Scientist: How does a nanobody grip a surface of strands and loops where charged, polar and greasy side chains sit together? The target is a LytTR family transcriptional regulator from Bacteroidota.

Target: MQLGILLQQMSSKTENVKQIVIKDIDKTYFIKMDDILYCEAEGSYTKFYLTNSDPIFVSRNLRYYEDLLGPAGFFRTHHSCLVNPSKIKIYDRKTDSGTLILEGGHSIPVSQRKKEMVLQLLESRSF

Starting nanobody: EVQLVESGGGVVQPGGSLRLSCVASRINFRKTEYAWYRQTPGNQRDWLATITTDSTEYYADSVKGRFTVSRDNAKNTVYLQMNSLRPEDTALYYCRDLKDGYWGQGTLVTVSS

Modelled complex:
């Protein structure tokens, strides 16, 4: 099955099923966006943290996924972290830059430059 | 390879205290976040507490004020101090390596008179 055909089917008909296709060296992953907690840069690789399975590594950098997932609302909180805002449970503002706690207890840094944008995005998400 | 070993579970009366330990075999323990979870039969594992690399602590509302998470980087160990225990705290308790997703085997806590 060709990747392009799958993506067109997902975008044109099934608006309630939002998936991304992720290629690894020997595997192709079909992942629901709701299963993605956040992405982390690791060198030239990106690590996906998932709600229901072990993390996966992919050979594309974080900038690529920021561009791909940005339209779905994922945003960069730190130079190394791209977060799914629907998974945020706590925003701790006690530190200068702030920390987000996601579903499952993962802690995500918020850089000083991103602090105001993070606050605005959380308010706009109907809080 | 990462291995996590929980210990310190047991039977305790309501109002009592227990301290759980989680020893991690990890080269970069200092650079890893850890969390505690618990599970009752037929249910998903519930997040309880997280301790970050700089030892900042986060808690679920259900345990805030009664449980304290801590770490000792020299011993590669994470702790969960549980005070004012209630029968509903009876569960299998797990620690988890949040960087790579590894789980321990769990340690059973039973709170009953």
């Amino acid at each position: 099955m060709q990747l392009g055909i799958l993506l067109q089917q997902m975008s044109s008909k099934t608006e309630n099923v939002k998936q991304i296709v992720i290629k690894d060296i020997d595997k192709t992953y079909f992942i629901k966006m709701d299963d993605i907690l956040y992405c982390e840069a690791e060198g030239s690789y990106t690590k996906f943290y998932l709600t229901n399975s072990d993390p996966i590594f992919v050979s594309r950098n974080l900038r690529y996924y920021e561009d791909l997932l940005g339209p779905a609302g994922f945003f960069r909180t730190h130079h190394s972290c791209l977060v799914n805002p629907s998974k945020i449970k706590i925003y701790d503002r006690k530190t200068d830059s702030g920390t987000l706690i996601l579903e499952g207890g993962h802690s995500i840094p918020v850089s000083q430059r991103k602090k105001e944008m993070v606050l605005q995005l959380l308010e706009s998400r109907s809080f | 390879e990462v291995q996590l070993v929980e210990s310190g579970g047991g039977v305790v009366q309501p109002g009592g205290s227990l301290r759980l330990s989680c020893v991690a075999s990890r080269i970069n323990f200092r650079k890893t976040e850890y969390a505690w979870y618990r599970q009752t039969p037929g249910n998903q594992r519930d997040w309880l507490a997280t301790i970050t690399t700089d030892s900042t602590e986060y808690y679920a509302d259900s345990v805030k004020g009664r449980f304290t998470v801590s770490r000792d980087n020299a011993k590669n160990t994470v702790y969960l101090q549980m005070n004012s225990l209630r029968p509903e705290d009876t569960a299998l308790y797990y620690c988890r390596d949040l960087k790579d997703g590894y789980w321990g085997q769990g340690t059973l806590v039973t709170v009953s008179s």

Colleague: The structures and outcomes here are all computed predictions, not measurements. Numbering runs sequentially along each chain, and edits always refer to the binder. Each step is compared with the reference, the best design so far.

Scientist: True or false: K31S, E33Q and D100N change binding very little.

Colleague: True, as predicted, so the reference stays. In CDR1, position 31 makes no steady contact either way, while Q33 hydrogen-bonds to the backbone of target S107, the residue E33 also bonded. In CDR3, N100 gives up a salt bridge to target K47, which therefore seems dispensable.

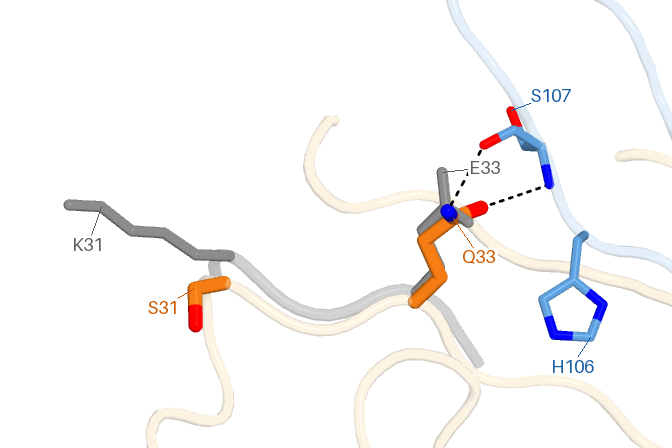
E33Q and K31S with target H106 and S107, showing old side chains in gray, new ones in orange and target residues in blue. Dashes in these pictures mark polar contacts in a single prediction; the description keeps to bonds found in a majority of the models.

Scientist: Briefly: L98E with K99G, and binding?

Colleague: Predicted to impair it greatly. In CDR3, L98 rested against target H106, and K99's backbone bonded to target K47. The variant cannot be placed reliably. Charging a greasy contact and loosening the backbone could both contribute.

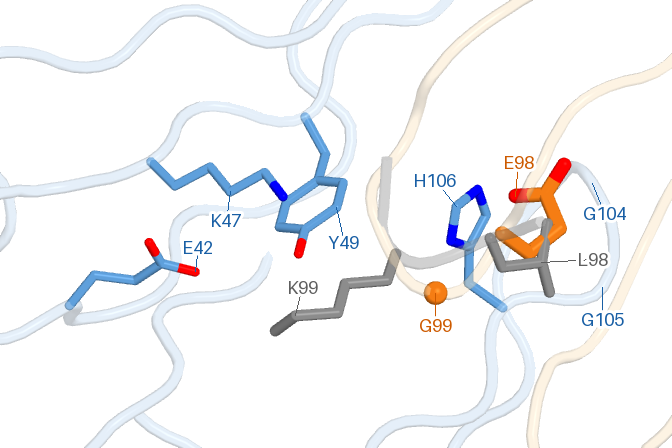
L98E and K99G with target K47, Y49 and H106.

Scientist: Do D54R and D100N make the binder stick better?

Colleague: Yes, predicted binding improves, and this becomes the reference. CDR2 position 54 has no steady contact before or after. N100 loses the salt bridge and only grazes target K47 and P55. These contacts don't explain the gain.

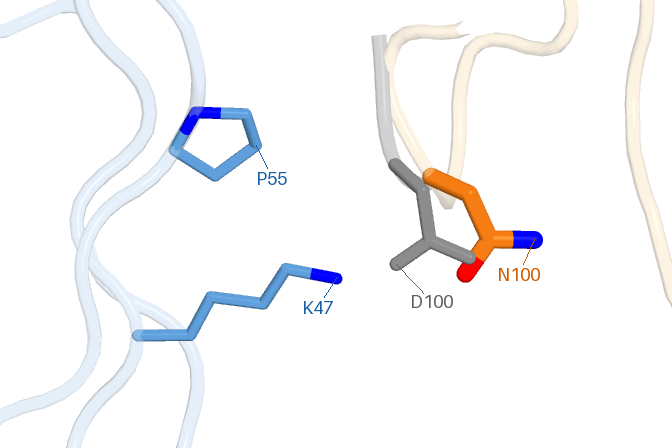
D100N with target K47 and P55.

Scientist: With R30S, E57D and Y58F, stronger or weaker?

Colleague: Stronger in the prediction, so all three carry forward. In CDR2, D57 gains a salt bridge and a backbone hydrogen bond to target K94, which E57 lacked. F58 loses tyrosine's hydrogen bond to target D92, but its packing extends from target D92, T99 and I101 to K94 and S107. Binder position 30 still makes no steady contact, and E33 loses a bond to target S107's backbone. The CDR2 pair plausibly helps, though neither edit is isolated.

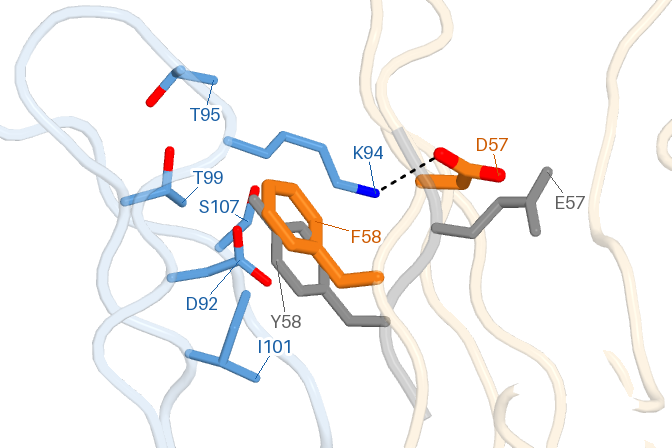
Y58F and E57D with target D92, K94, T99, I101 and S107.

Scientist: True or false: R96K with L98K hardly changes binding.

Colleague: False; predicted binding deteriorates sharply. Binder L98 lay against target H106, which R96 only brushed. No dependable arrangement emerges afterward. Both charges at 98 have now accompanied large losses, suggesting a hydrophobic preference.

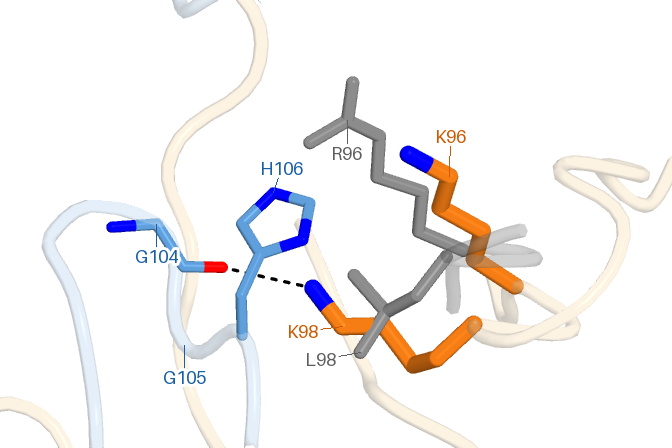
L98K and R96K with target G104, G105 and H106.

Scientist: Briefly, what do E33D and T52D do to binding?

Colleague: They improve it in the prediction, giving a new reference. The shorter D33 loses its hydrogen bond to target S107, which CDR2 position 52 merely skims before and after. Elsewhere, binder K99 gains a hydrogen bond to target Y38, so the benefit may be indirect.

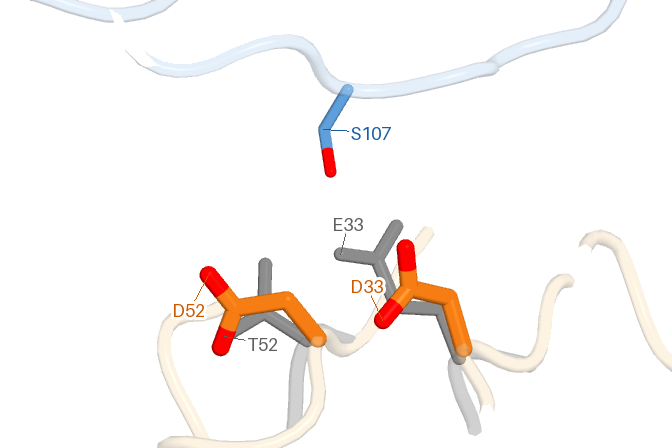
E33D and T52D with target S107.

Scientist: Do F58A and N100H tighten the grip?

Colleague: No, expected binding is far worse. Alanine keeps only target I101 from the ring's broad footprint, probably leaving a gap. H100 grazes target P55 but no longer K47. Binder D52 gains a bond to target S107, while K99 loses its bond to target Y38.

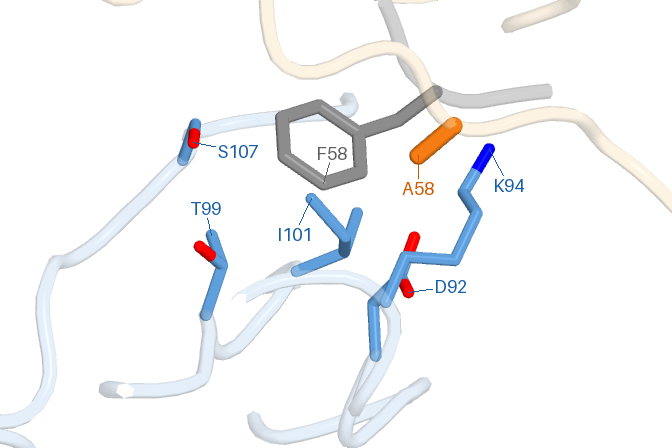
F58A with target D92, K94, T99, I101 and S107.

Scientist: Pick the word for F58Y with N100D: stronger or weaker?

Colleague: Much weaker, as modelled. Y58 keeps the ring's contacts and adds a hydrogen bond to target T99, D100 regains target K47, and D33 bonds to target S107. However, binder K99 loses its bond to target Y38 and its salt bridge to target E40. New polar contacts may not repay the cost of shedding water.

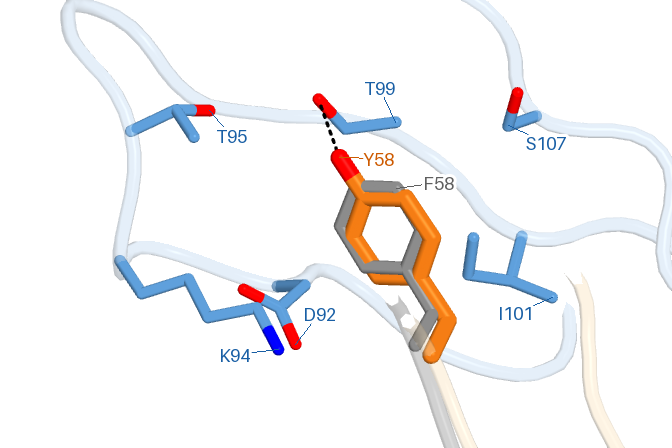
F58Y with target D92, K94, T99 and I101.

Scientist: True or false: D57E with F58Y makes little difference.

Colleague: False; computed binding deteriorates. E57 keeps the backbone bond to target K94 but loses the salt bridge, suggesting that length matters as well as charge. Y58 again bonds to target T99, and binder K99 again loses target Y38.

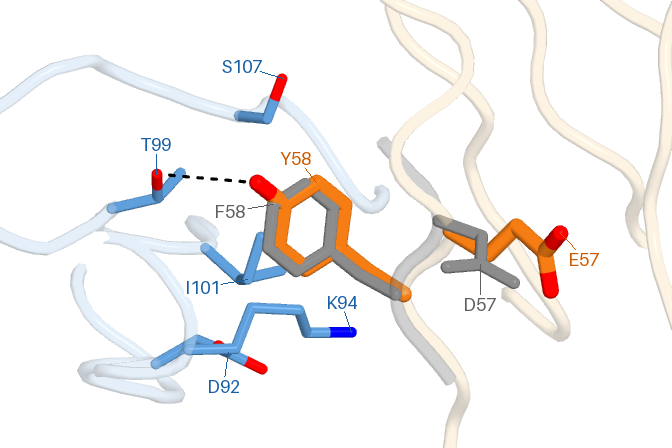
F58Y and D57E with target D92, K94 and T99.

Scientist: In brief: T50P, R54K and D57S?

Colleague: They severely impair predicted binding, leaving no trustworthy placement. In CDR2, T50 bonded to target G105's backbone, D57 held target K94, and R54 had no steady partner. Proline cannot donate a hydrogen bond and serine cannot form a salt bridge, so either could be costly.

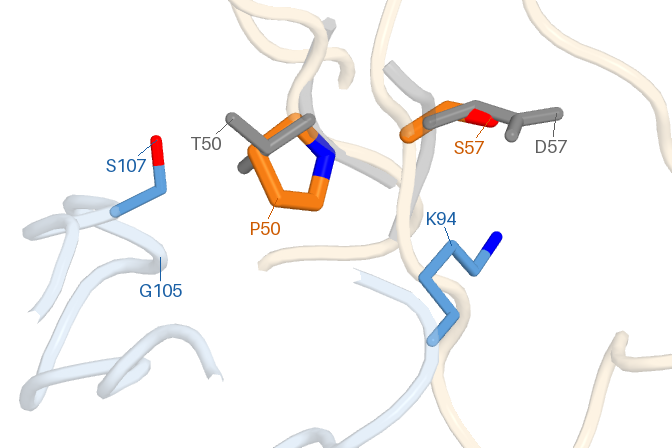
T50P and D57S laid onto the earlier design's pose, with target K94, G105 and S107.

Scientist: Does a step with D33Q, D57E and F58Y bind better?

Colleague: No, it is predicted to bind far worse. Q33 goes from a glancing contact to packing and hydrogen bonding with target S107, while Y58 leaves that residue and bonds to target T99. E57 loses the salt bridge to target K94, and binder K99 loses target Y38 and E40. Those losses may outweigh the gains.

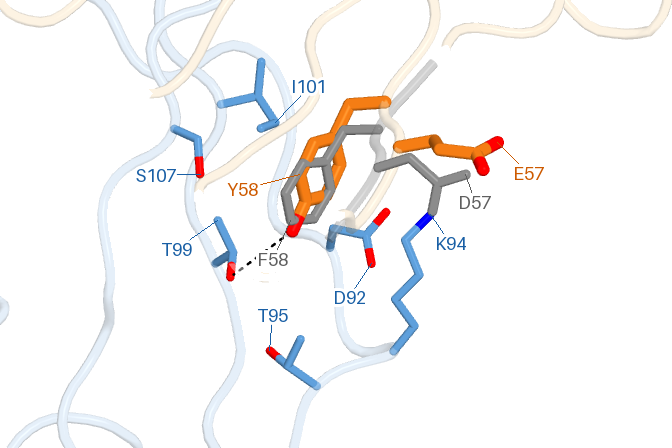
F58Y and D57E with target K94, T99 and S107.

Scientist: F58L, Y59N and G101L: stronger or weaker?

Colleague: Far weaker in the prediction, with no reliable complex to inspect. Binder Y59 only brushed target I90, and binder G101 skimmed target D54 and P55. Losing F58's broad, flat ring is a plausible cause, though replacing glycine could also strain CDR3.

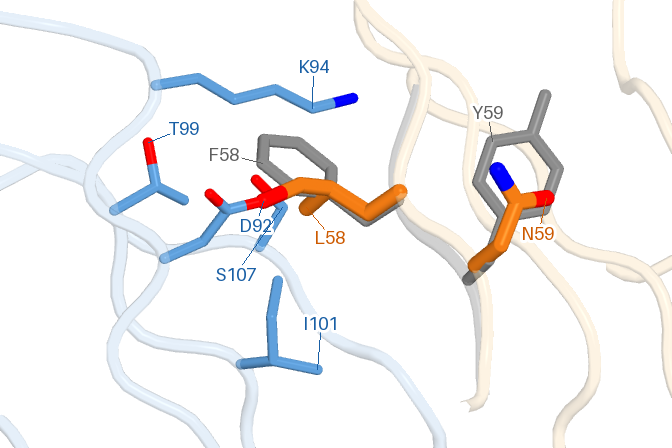
F58L and Y59N with target D92, K94, T99 and I101.

Scientist: True or false: L98S with G101N leaves binding much the same.

Colleague: False; modelled binding falls steeply, and the new contacts are uncertain. Serine offers little of the greasy surface that L98 laid against target H106. That fits a hydrophobic preference, although losing the flexible glycine beside target D54 and P55 may matter too.

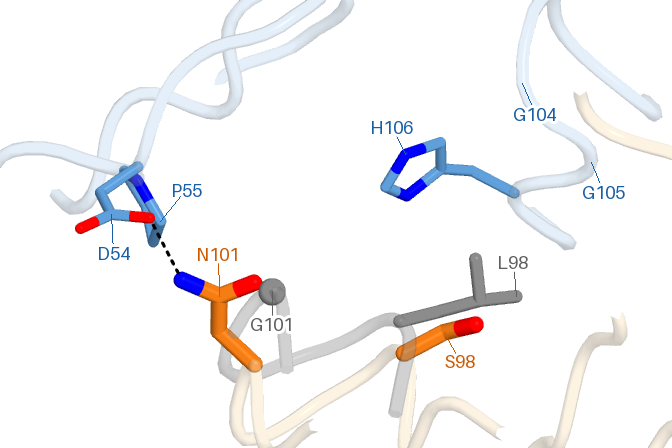
L98S and G101N with target D54, P55 and H106.

Scientist: Briefly: T56V, D57Q and F58Y, and binding?

Colleague: Predicted to impair it. In CDR2, V56 leans on target K94 as threonine did, but neutral Q57 keeps only the backbone bond there. Y58 trades contact with target K94 for a bond to T99. Binder D33 gains a bond to target S107, while K99 loses target Y38 and E40. The missing charge pairs may explain the decline.

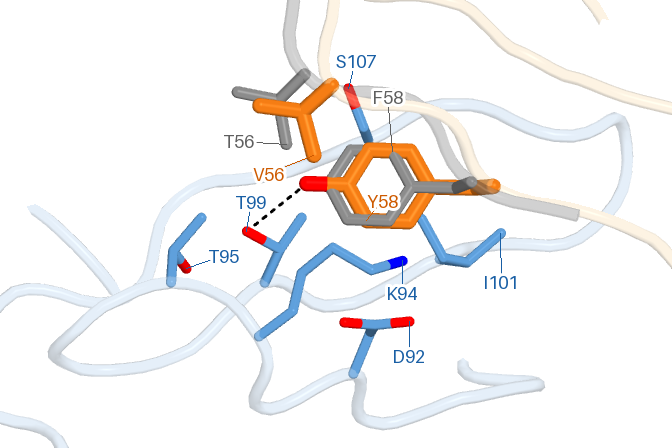
F58Y and T56V with target K94, T95 and T99.

Scientist: Do F58Y and K99V help the binder stick?

Colleague: No, computed binding is far worse. V99 preserves the backbone bond to target K47, but lacks lysine's charged tip for target E40 and Y38. Y58 again swaps contact with target K94 for a bond to T99, apparently without compensating.

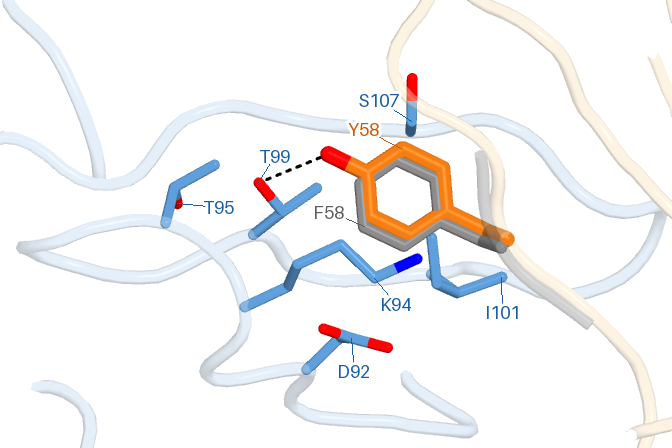
F58Y with target D92, K94, T99 and I101.

Scientist: And T56F with F58L: stronger or weaker?

Colleague: Much weaker, by prediction, with no convincing bound arrangement. Binder T56 and F58 both lay against target K94. Added bulk at 56 might crowd that spot, while leucine probably cannot cover what the ring did.

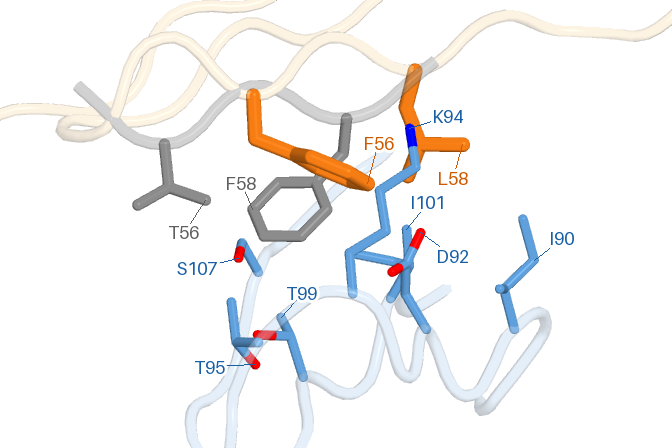
F58L and T56F with target I90, D92, K94 and I101.

Scientist: Which design comes out best overall?

Colleague: The reference from the sixth step, carrying R30S, E33D, T52D, D54R, E57D, Y58F and D100N. It is predicted to bind far better than the start, with moderate confidence in its interface.

Final nanobody: EVQLVESGGGVVQPGGSLRLSCVASRINFSKTDYAWYRQTPGNQRDWLATIDTRSTDFYADSVKGRFTVSRDNAKNTVYLQMNSLRPEDTALYYCRDLKNGYWGQGTLVTVSS

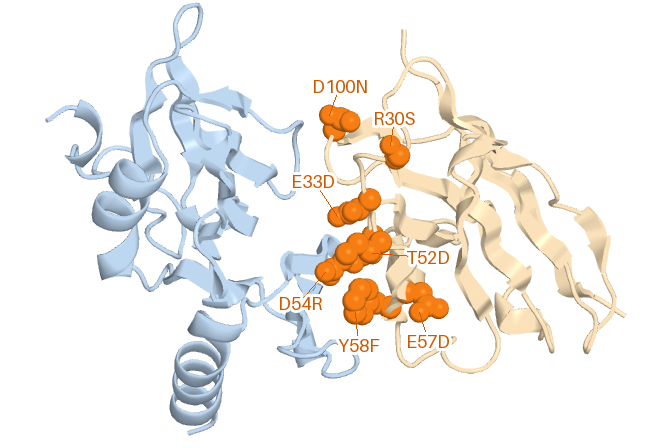
The final complex, with the target pale blue, the binder pale orange and side chains that differ from the start as orange spheres.

Scientist: So what does this target want from a binder?

Colleague: The predictions favor phenylalanine at 58, spread across target D92, K94, T99, I101 and S107, with a short acidic D57 pairing with target K94 and T56 alongside. In CDR3, they favor hydrophobic L98 against target H106 and a long, positive K99 reaching target E40 and Y38. Framework Y37 and W47, never edited, join T50 in holding the target around G104 and G105.

They disfavor smaller side chains or tyrosine at 58, longer or neutral ones at 57, polar or charged ones at 98, and losing lysine at 99. Restoring hydrogen bonds to target S107 or the salt bridge to target K47 brings no evident reward. Because every step combines edits, each of these preferences remains an inference.